Sequential edits to a minibinder against bacterial NusG

The target is NusG, a bacterial transcription termination/antitermination protein, shown here as a sequence that may be one domain of it.
Target sequence: MTNWFVLHIRSGQEKKVKRYLENLQAKLPDQVKRVLLPTEQVTEMSEGEKKIKSQYFMPGYMILELEDNEEILHEIQTIPGILGFLGDGKNPAPLSEEEVKNILSLVEERKEKPLLQYEFARGDQVEIRDGPFANFSGLVEEVNSEKEKIKVSVSIFGRSTLVELDVWQVEKV
Starting binder, 67 residues: PSKEERIRLRRESIAQMDRNAAATLARHEEALRRDPSEEIRRIGERFLRHYLDGRQILVKDLRRIES
Every structure and every outcome described here is computed; no laboratory measurement of binding stands behind any of them.

Trial 1 puts glycine in place of Asp53, in the binder's second helix. The replacement is predicted to be tolerated, with no real change from the starting design, which stays the parent. Asp53 rests against the target's Asn102, and Gly53, having no side chain, makes no steady contact. The aspartate was probably contributing little there.

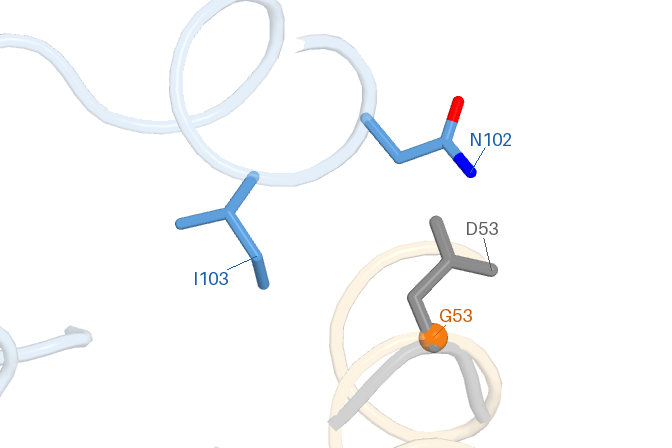
Close-up of glycine in place of Asp53, old side chain in gray, new one in orange, and the target's Asn102 and Ile103 in blue. Only one of the repeated predictions is pictured each time, with dashes for its possible hydrogen bonds; the discussion ignores those that don't recur across predictions.

Trial 2 puts arginine in place of Asn20, midway along the first helix. It is predicted to be advantageous, and Arg20 is carried forward. Both side chains pack on the target's Pro59, so the listed contact is the same in kind. Nearby, the binder's Arg10 now also packs on the target's Leu86, while Ser13 exchanges a hydrogen bond with the target's His8 for one with Tyr61. The longer arginine may simply cover more of the surface around Pro59.

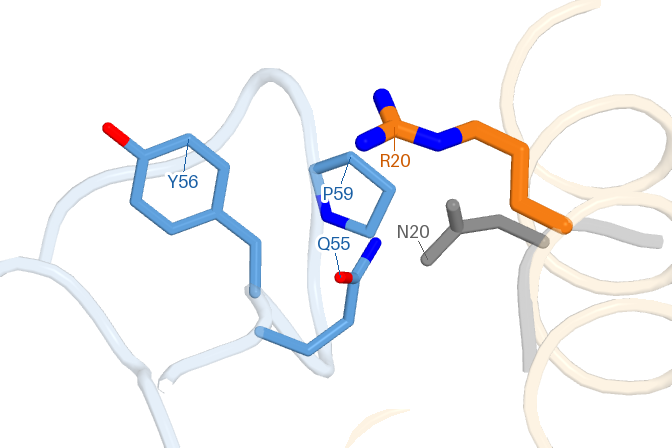
Close-up of arginine in place of Asn20, with the target's Gln55, Tyr56 and Pro59.

Trial 3 makes two replacements in the second helix: tryptophan in place of Ile43 and valine in place of Ile57. Together they are predicted to be strongly damaging, and the parent is kept. In the parent, Ile43 packs on the target's Gln41, Val42 and Ile52, and Ile57 on Leu95 and Glu99. The edited design has no reliably modelled pose, so its contacts cannot be compared. Tryptophan may be too bulky for the space isoleucine fills, but the pair cannot be separated.

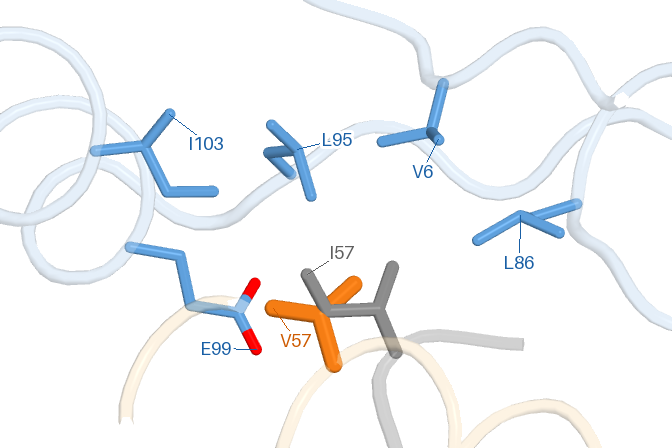
Close-up of valine in place of Ile57, with the target's Val6, Leu86, Leu95, Glu99 and Ile103.

In trial 4, methionine takes the place of Arg6, near the start of the first helix. The result is level with the parent: tolerated, by prediction, but not adopted. Arg6 only grazes the target's Gly87 and Gly89, and Met6 has no lasting contact at all. A side chain this peripheral probably has little to lose.

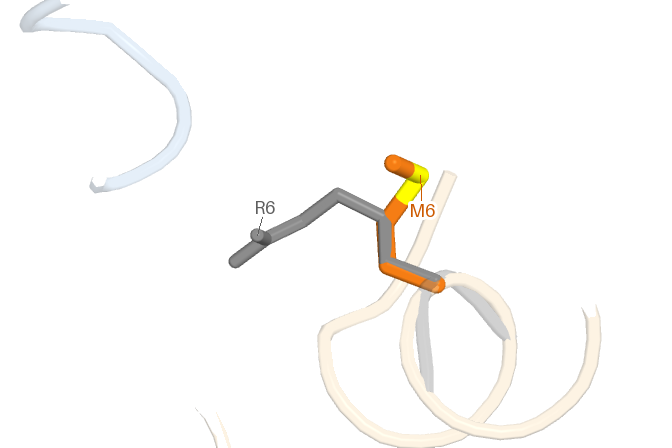
Close-up of methionine in place of Arg6, with the old binder laid onto the new pose and no target residue close enough to be drawn.

Trial 5 also brings in methionine, this time in place of Arg46 in the second helix. Here the replacement is predicted to be strongly damaging, and Arg46 stays. In the parent it packs on the target's Glu40 and forms a salt bridge with it. The new pose is too uncertain to read, but methionine carries no charge and cannot replace that salt bridge, which is a likely part of the cost.

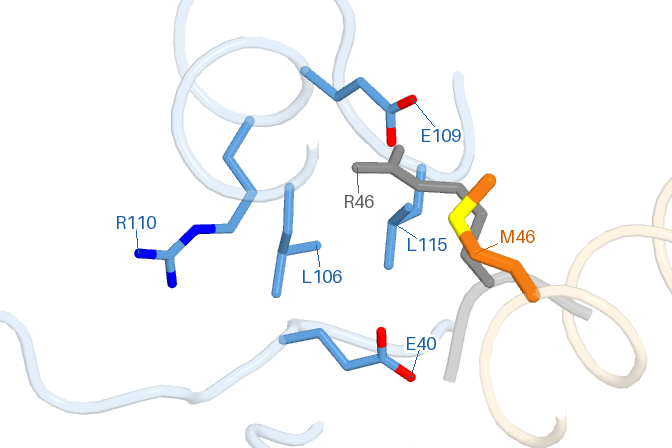
Close-up of methionine in place of Arg46, with the target's Glu40, Leu106, Glu109, Arg110 and Leu115.

Trial 6 returns to position 53 with leucine in place of Asp53. This is predicted to be advantageous, and Leu53 joins the parent. The aspartate had only a marginal contact with the target's Asn102; the leucine packs on both Asn102 and Ile103. Some contacts elsewhere are lost, including the binder's Met17 on Pro59. Since glycine also removed the aspartate's charge without a gain, the benefit more likely comes from leucine's nonpolar surface meeting Ile103.

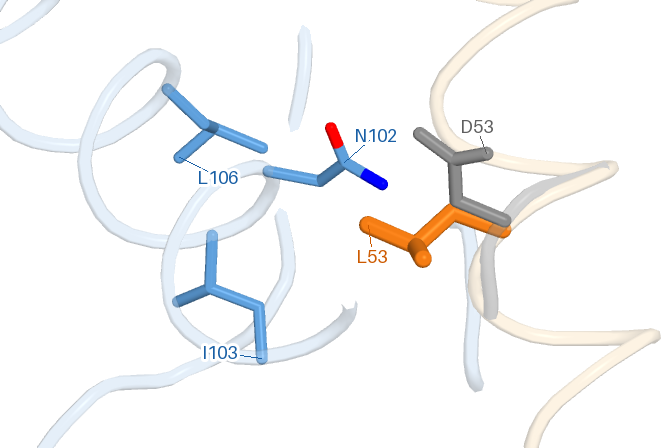
Close-up of leucine in place of Asp53, with the target's Asn102, Ile103 and Leu106.

Trial 7 tests leucine in place of Glu30, toward the end of the first helix. Predicted to be tolerated, it ranks level with the parent, which remains unchanged. Glu30 has a slight contact with the target's Met45, and Leu30 has none that lasts. With so little contact on either side of the change, a neutral result is unsurprising.

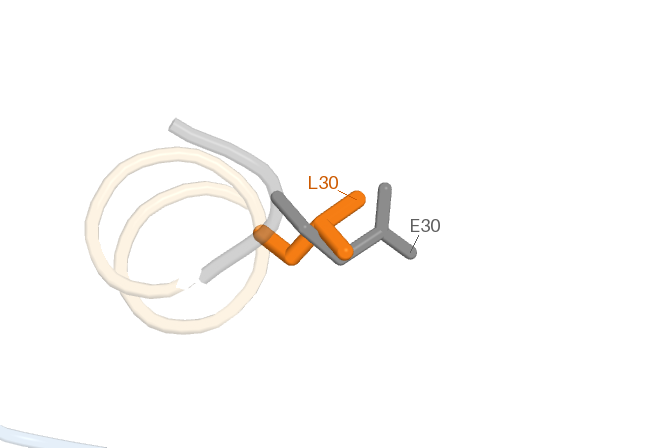
Close-up of leucine in place of Glu30, with no target residue close enough to be drawn.

Trial 8 combines arginine in place of His28, in the first helix, with tyrosine in place of Phe47, in the second. The pair is predicted to be advantageous, and both are carried forward. Position 28 has only a light contact with the target's Thr43 before and after. Tyr47 keeps phenylalanine's packing on the target's Glu40, Val42 and Phe57 and adds a hydrogen bond to Gln55. A tyrosine hydroxyl can add polar contact while the ring stays in place, which may explain the gain, although the two replacements were not tested apart.

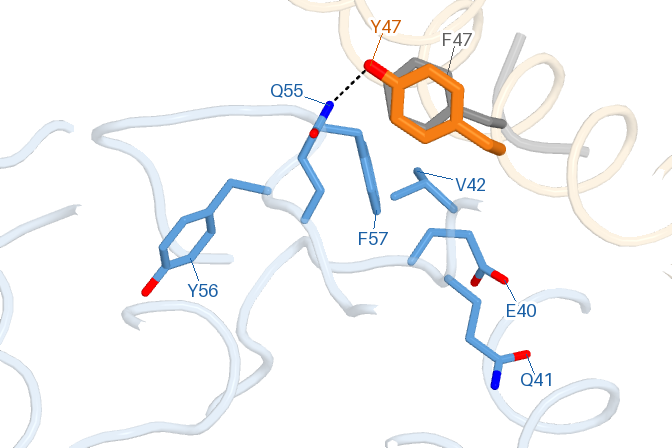
Close-up of tyrosine in place of Phe47, with the target's Glu40, Gln41, Val42, Gln55, Tyr56 and Phe57.

Trial 9 changes the first helix twice, with aspartate in place of Ser13 and arginine in place of Met17. The combination is predicted to be strongly damaging and is dropped. Asp13 keeps the hydrogen bond to the target's Tyr61 but not the packing on it, and Arg17 makes only slight contact with Met58 and Pro59, where Met17 had packed on Met58. The binder's Arg10 also loses its contacts with His8 and Leu86. The added negative charge at position 13 may be what disturbs this region, but the pair leaves that open.

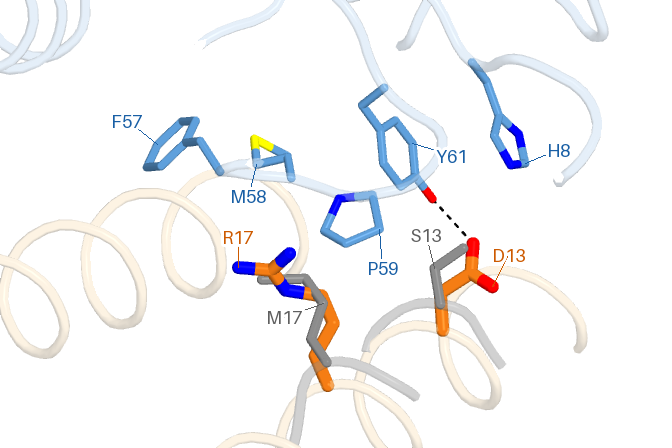
Close-up of arginine in place of Met17 and aspartate in place of Ser13, with the target's His8, Phe57, Met58, Pro59 and Tyr61.

Trial 10 makes three replacements: leucine in place of Arg10, arginine in place of Ile43 and glutamine in place of His50. Strongly damaging is the prediction, and the parent stands. The whole pose shifts. Leu10 loses the hydrogen bonds that Arg10 makes to the target's His8 and Tyr61; Arg43 leaves Gln41, Val42 and Ile52 for Leu115; and Gln50 gives up its contacts with Glu40, though it still packs on Phe57 and Leu106. A charged side chain is a poor match for the nonpolar Val42 and Ile52, but no single change can be blamed.

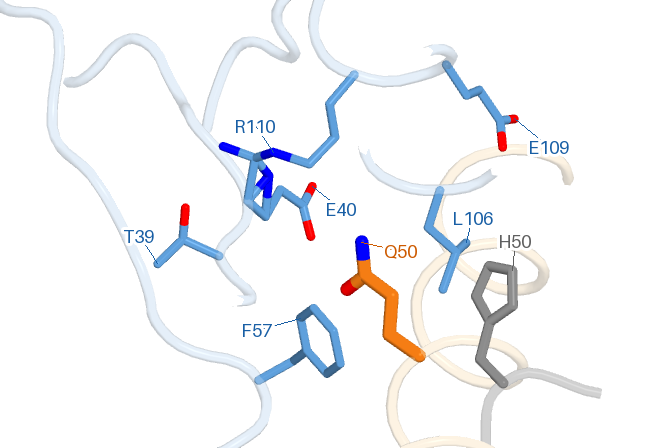
Close-up of glutamine in place of His50, with the target's Thr39, Glu40, Phe57, Leu106, Glu109 and Arg110.

Trial 11 puts lysine in place of Arg10, glutamate in place of Arg28 and isoleucine in place of Leu53. The set is predicted to be strongly damaging, so none is kept. Glu28 actually gains packing and hydrogen bonds at the target's Thr43, and Ile53 still packs on Asn102, though on Leu106 instead of Ile103. Lys10, however, loses the hydrogen bonds to His8 and Tyr61, and as the pose shifts, the binder's Arg27 loses its salt bridge with Glu44. Keeping a positive charge at position 10 is evidently not enough to preserve arginine's contacts, and the local gains at position 28 do not rescue the design.

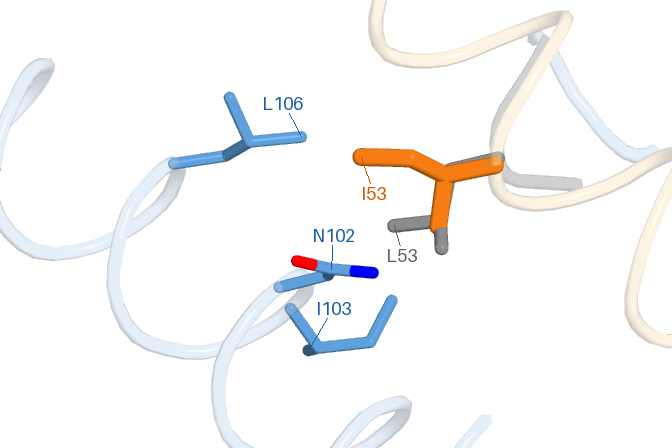
Close-up of isoleucine in place of Leu53, with the target's Asn102, Ile103 and Leu106.

Trial 12 brings alanine in place of Ser13, aspartate in place of Glu39 and serine in place of Arg46. Against the parent, the trio is predicted to be strongly damaging and goes no further. Ala13 still packs on the target's Tyr61 but has no hydrogen bond to it. Asp39 loses the salt bridge that Glu39 makes with Lys50, and Ser46 holds Glu40 by a hydrogen bond alone. Each replacement shortens a polar side chain or removes its polar group, a plausible shared weakness, but their shares are unknown.

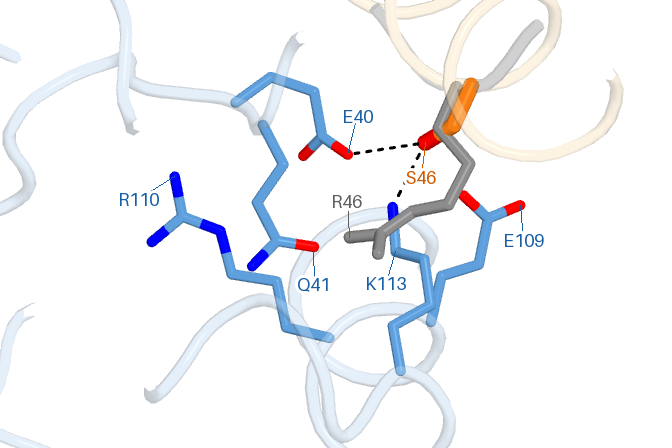
Close-up of serine in place of Arg46, with the target's Glu40, Gln41, Glu109, Arg110 and Lys113.

Trial 13 pairs phenylalanine in place of Thr24, in the first helix, with serine in place of Arg46. The pair is predicted to be damaging, though less severely than the trio before it, and the parent is retained. Thr24 packs on the target's Val42 and hydrogen-bonds to Gln55; Phe24 settles on nothing. Ser46 loses Glu40 and only skims Glu109 and Leu115. The pose shifts, and the binder's Arg27 again parts from Glu44. The larger phenylalanine may not fit where threonine sits, but its effect is mixed with the loss of Arg46.

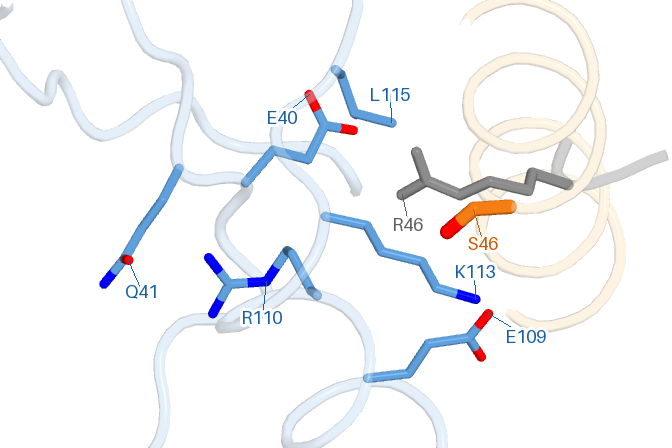
Close-up of serine in place of Arg46, with the target's Glu40, Gln41, Glu109, Arg110, Lys113 and Leu115.

Trial 14 joins leucine in place of Arg10, serine in place of Arg46 and leucine in place of Tyr51. All three are set aside, since together they are predicted to be strongly damaging. Leu51 packs on the target's Phe57 more firmly than Tyr51 did. Against that, Leu10 loses the hydrogen bonds to His8 and Tyr61, and Ser46 has a hydrogen bond to Glu40 but no salt bridge. The loss of two positive charges probably outweighs the extra nonpolar contact.

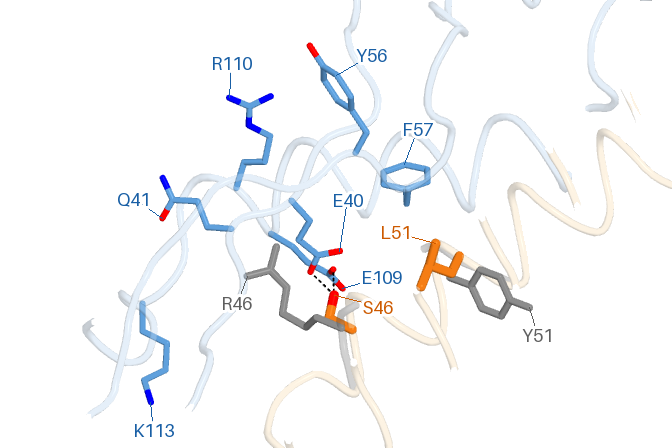
Close-up of serine in place of Arg46 and leucine in place of Tyr51, with the target's Glu40, Gln41, Tyr56, Phe57, Glu109, Arg110 and Lys113.

Trial 15 stays within the first helix: arginine in place of Gln16, arginine in place of Met17 and asparagine in place of Arg28. The set is predicted to be advantageous, and all three are carried forward. Arg16 has no steady contact with the target. Arg17 exchanges packing on Met58 for a hydrogen bond to the backbone of Phe57, and Asn28 hydrogen-bonds to Thr43, which Arg28 barely reached. The binder's Arg20 also gains a hydrogen bond to the backbone of Tyr56. New polar contacts may account for the gain, though it belongs to the set. Arginine at position 17 also featured in trial 9, so it is not damaging in every setting.

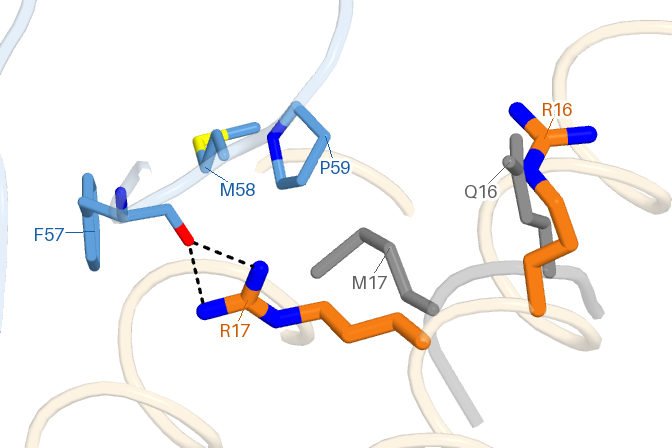
Close-up of arginine in place of Met17 and Gln16, with the target's Phe57, Met58 and Pro59.

Trial 16 puts lysine in place of Tyr47. Alone, this replacement is predicted to be strongly damaging, and Tyr47 remains. Lys47 still packs on the target's Glu40 and even forms a salt bridge with it, but the packing on Val42 is gone. The new charge pair apparently does not repay the loss of the aromatic ring.

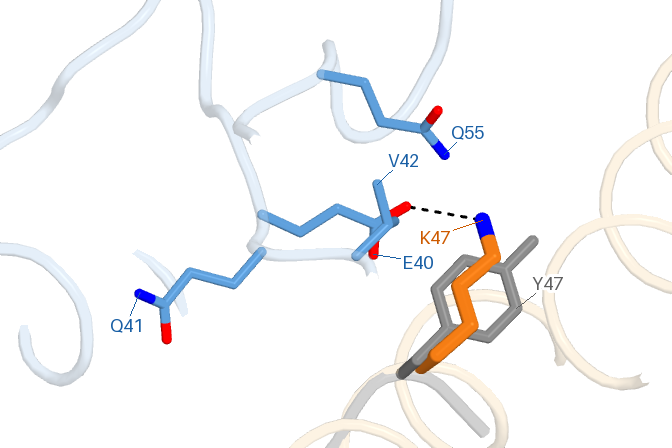
Close-up of lysine in place of Tyr47, with the target's Glu40, Gln41, Val42 and Gln55.

The best design is therefore the parent that came out of trial 15, predicted to be far better than the start. It carries Arg16, Arg17, Arg20, Asn28, Tyr47 and Leu53.
Final binder: PSKEERIRLRRESIARRDRRAAATLARNEEALRRDPSEEIRRIGERYLRHYLLGRQILVKDLRRIES

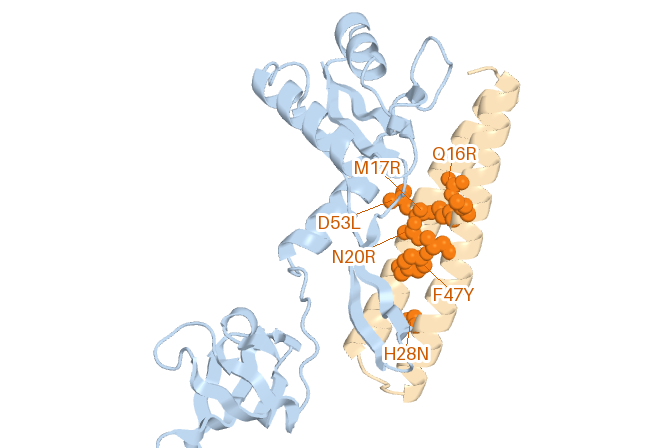
The whole final complex, with the target in pale blue, the binder in pale orange, and the side chains that differ from the start as orange spheres.

For this target, the predictions favor a binder whose second helix combines nonpolar packing with positive charge. Leucine suits position 53, beside the target's Asn102 and Ile103; it is the replacement there with the clearest support, while glycine is merely neutral. Position 47 wants an aromatic side chain against Val42 and Glu40. Lysine fails there despite its salt bridge, and tyrosine looks at least as good as phenylalanine, although it arrived with a second change. Isoleucine at positions 43 and 57 is best left alone, on weaker evidence, because its replacements were tested only in combinations.

Arginine belongs at position 46, facing the acidic Glu40 and Glu109. Methionine alone is strongly damaging, and every set containing serine there also loses ground. On the first helix, arginine at position 20 is favored on its own evidence, and in the final model it forms a salt bridge with Glu40. Arginine at position 10 and serine at position 13 appear worth keeping for their polar contacts with His8 and Tyr61, but changes to them were never isolated. Arginine at position 17 depends on its company, and at position 28 asparagine has only the support of a successful set.

The things to avoid are removing the positive charge at position 46, trading the ring at position 47 for a charge, and judging a replacement by one new contact while others disappear. Positions 6 and 30 look permissive for the changes tried, so they offer freedom more than predicted gains in binding.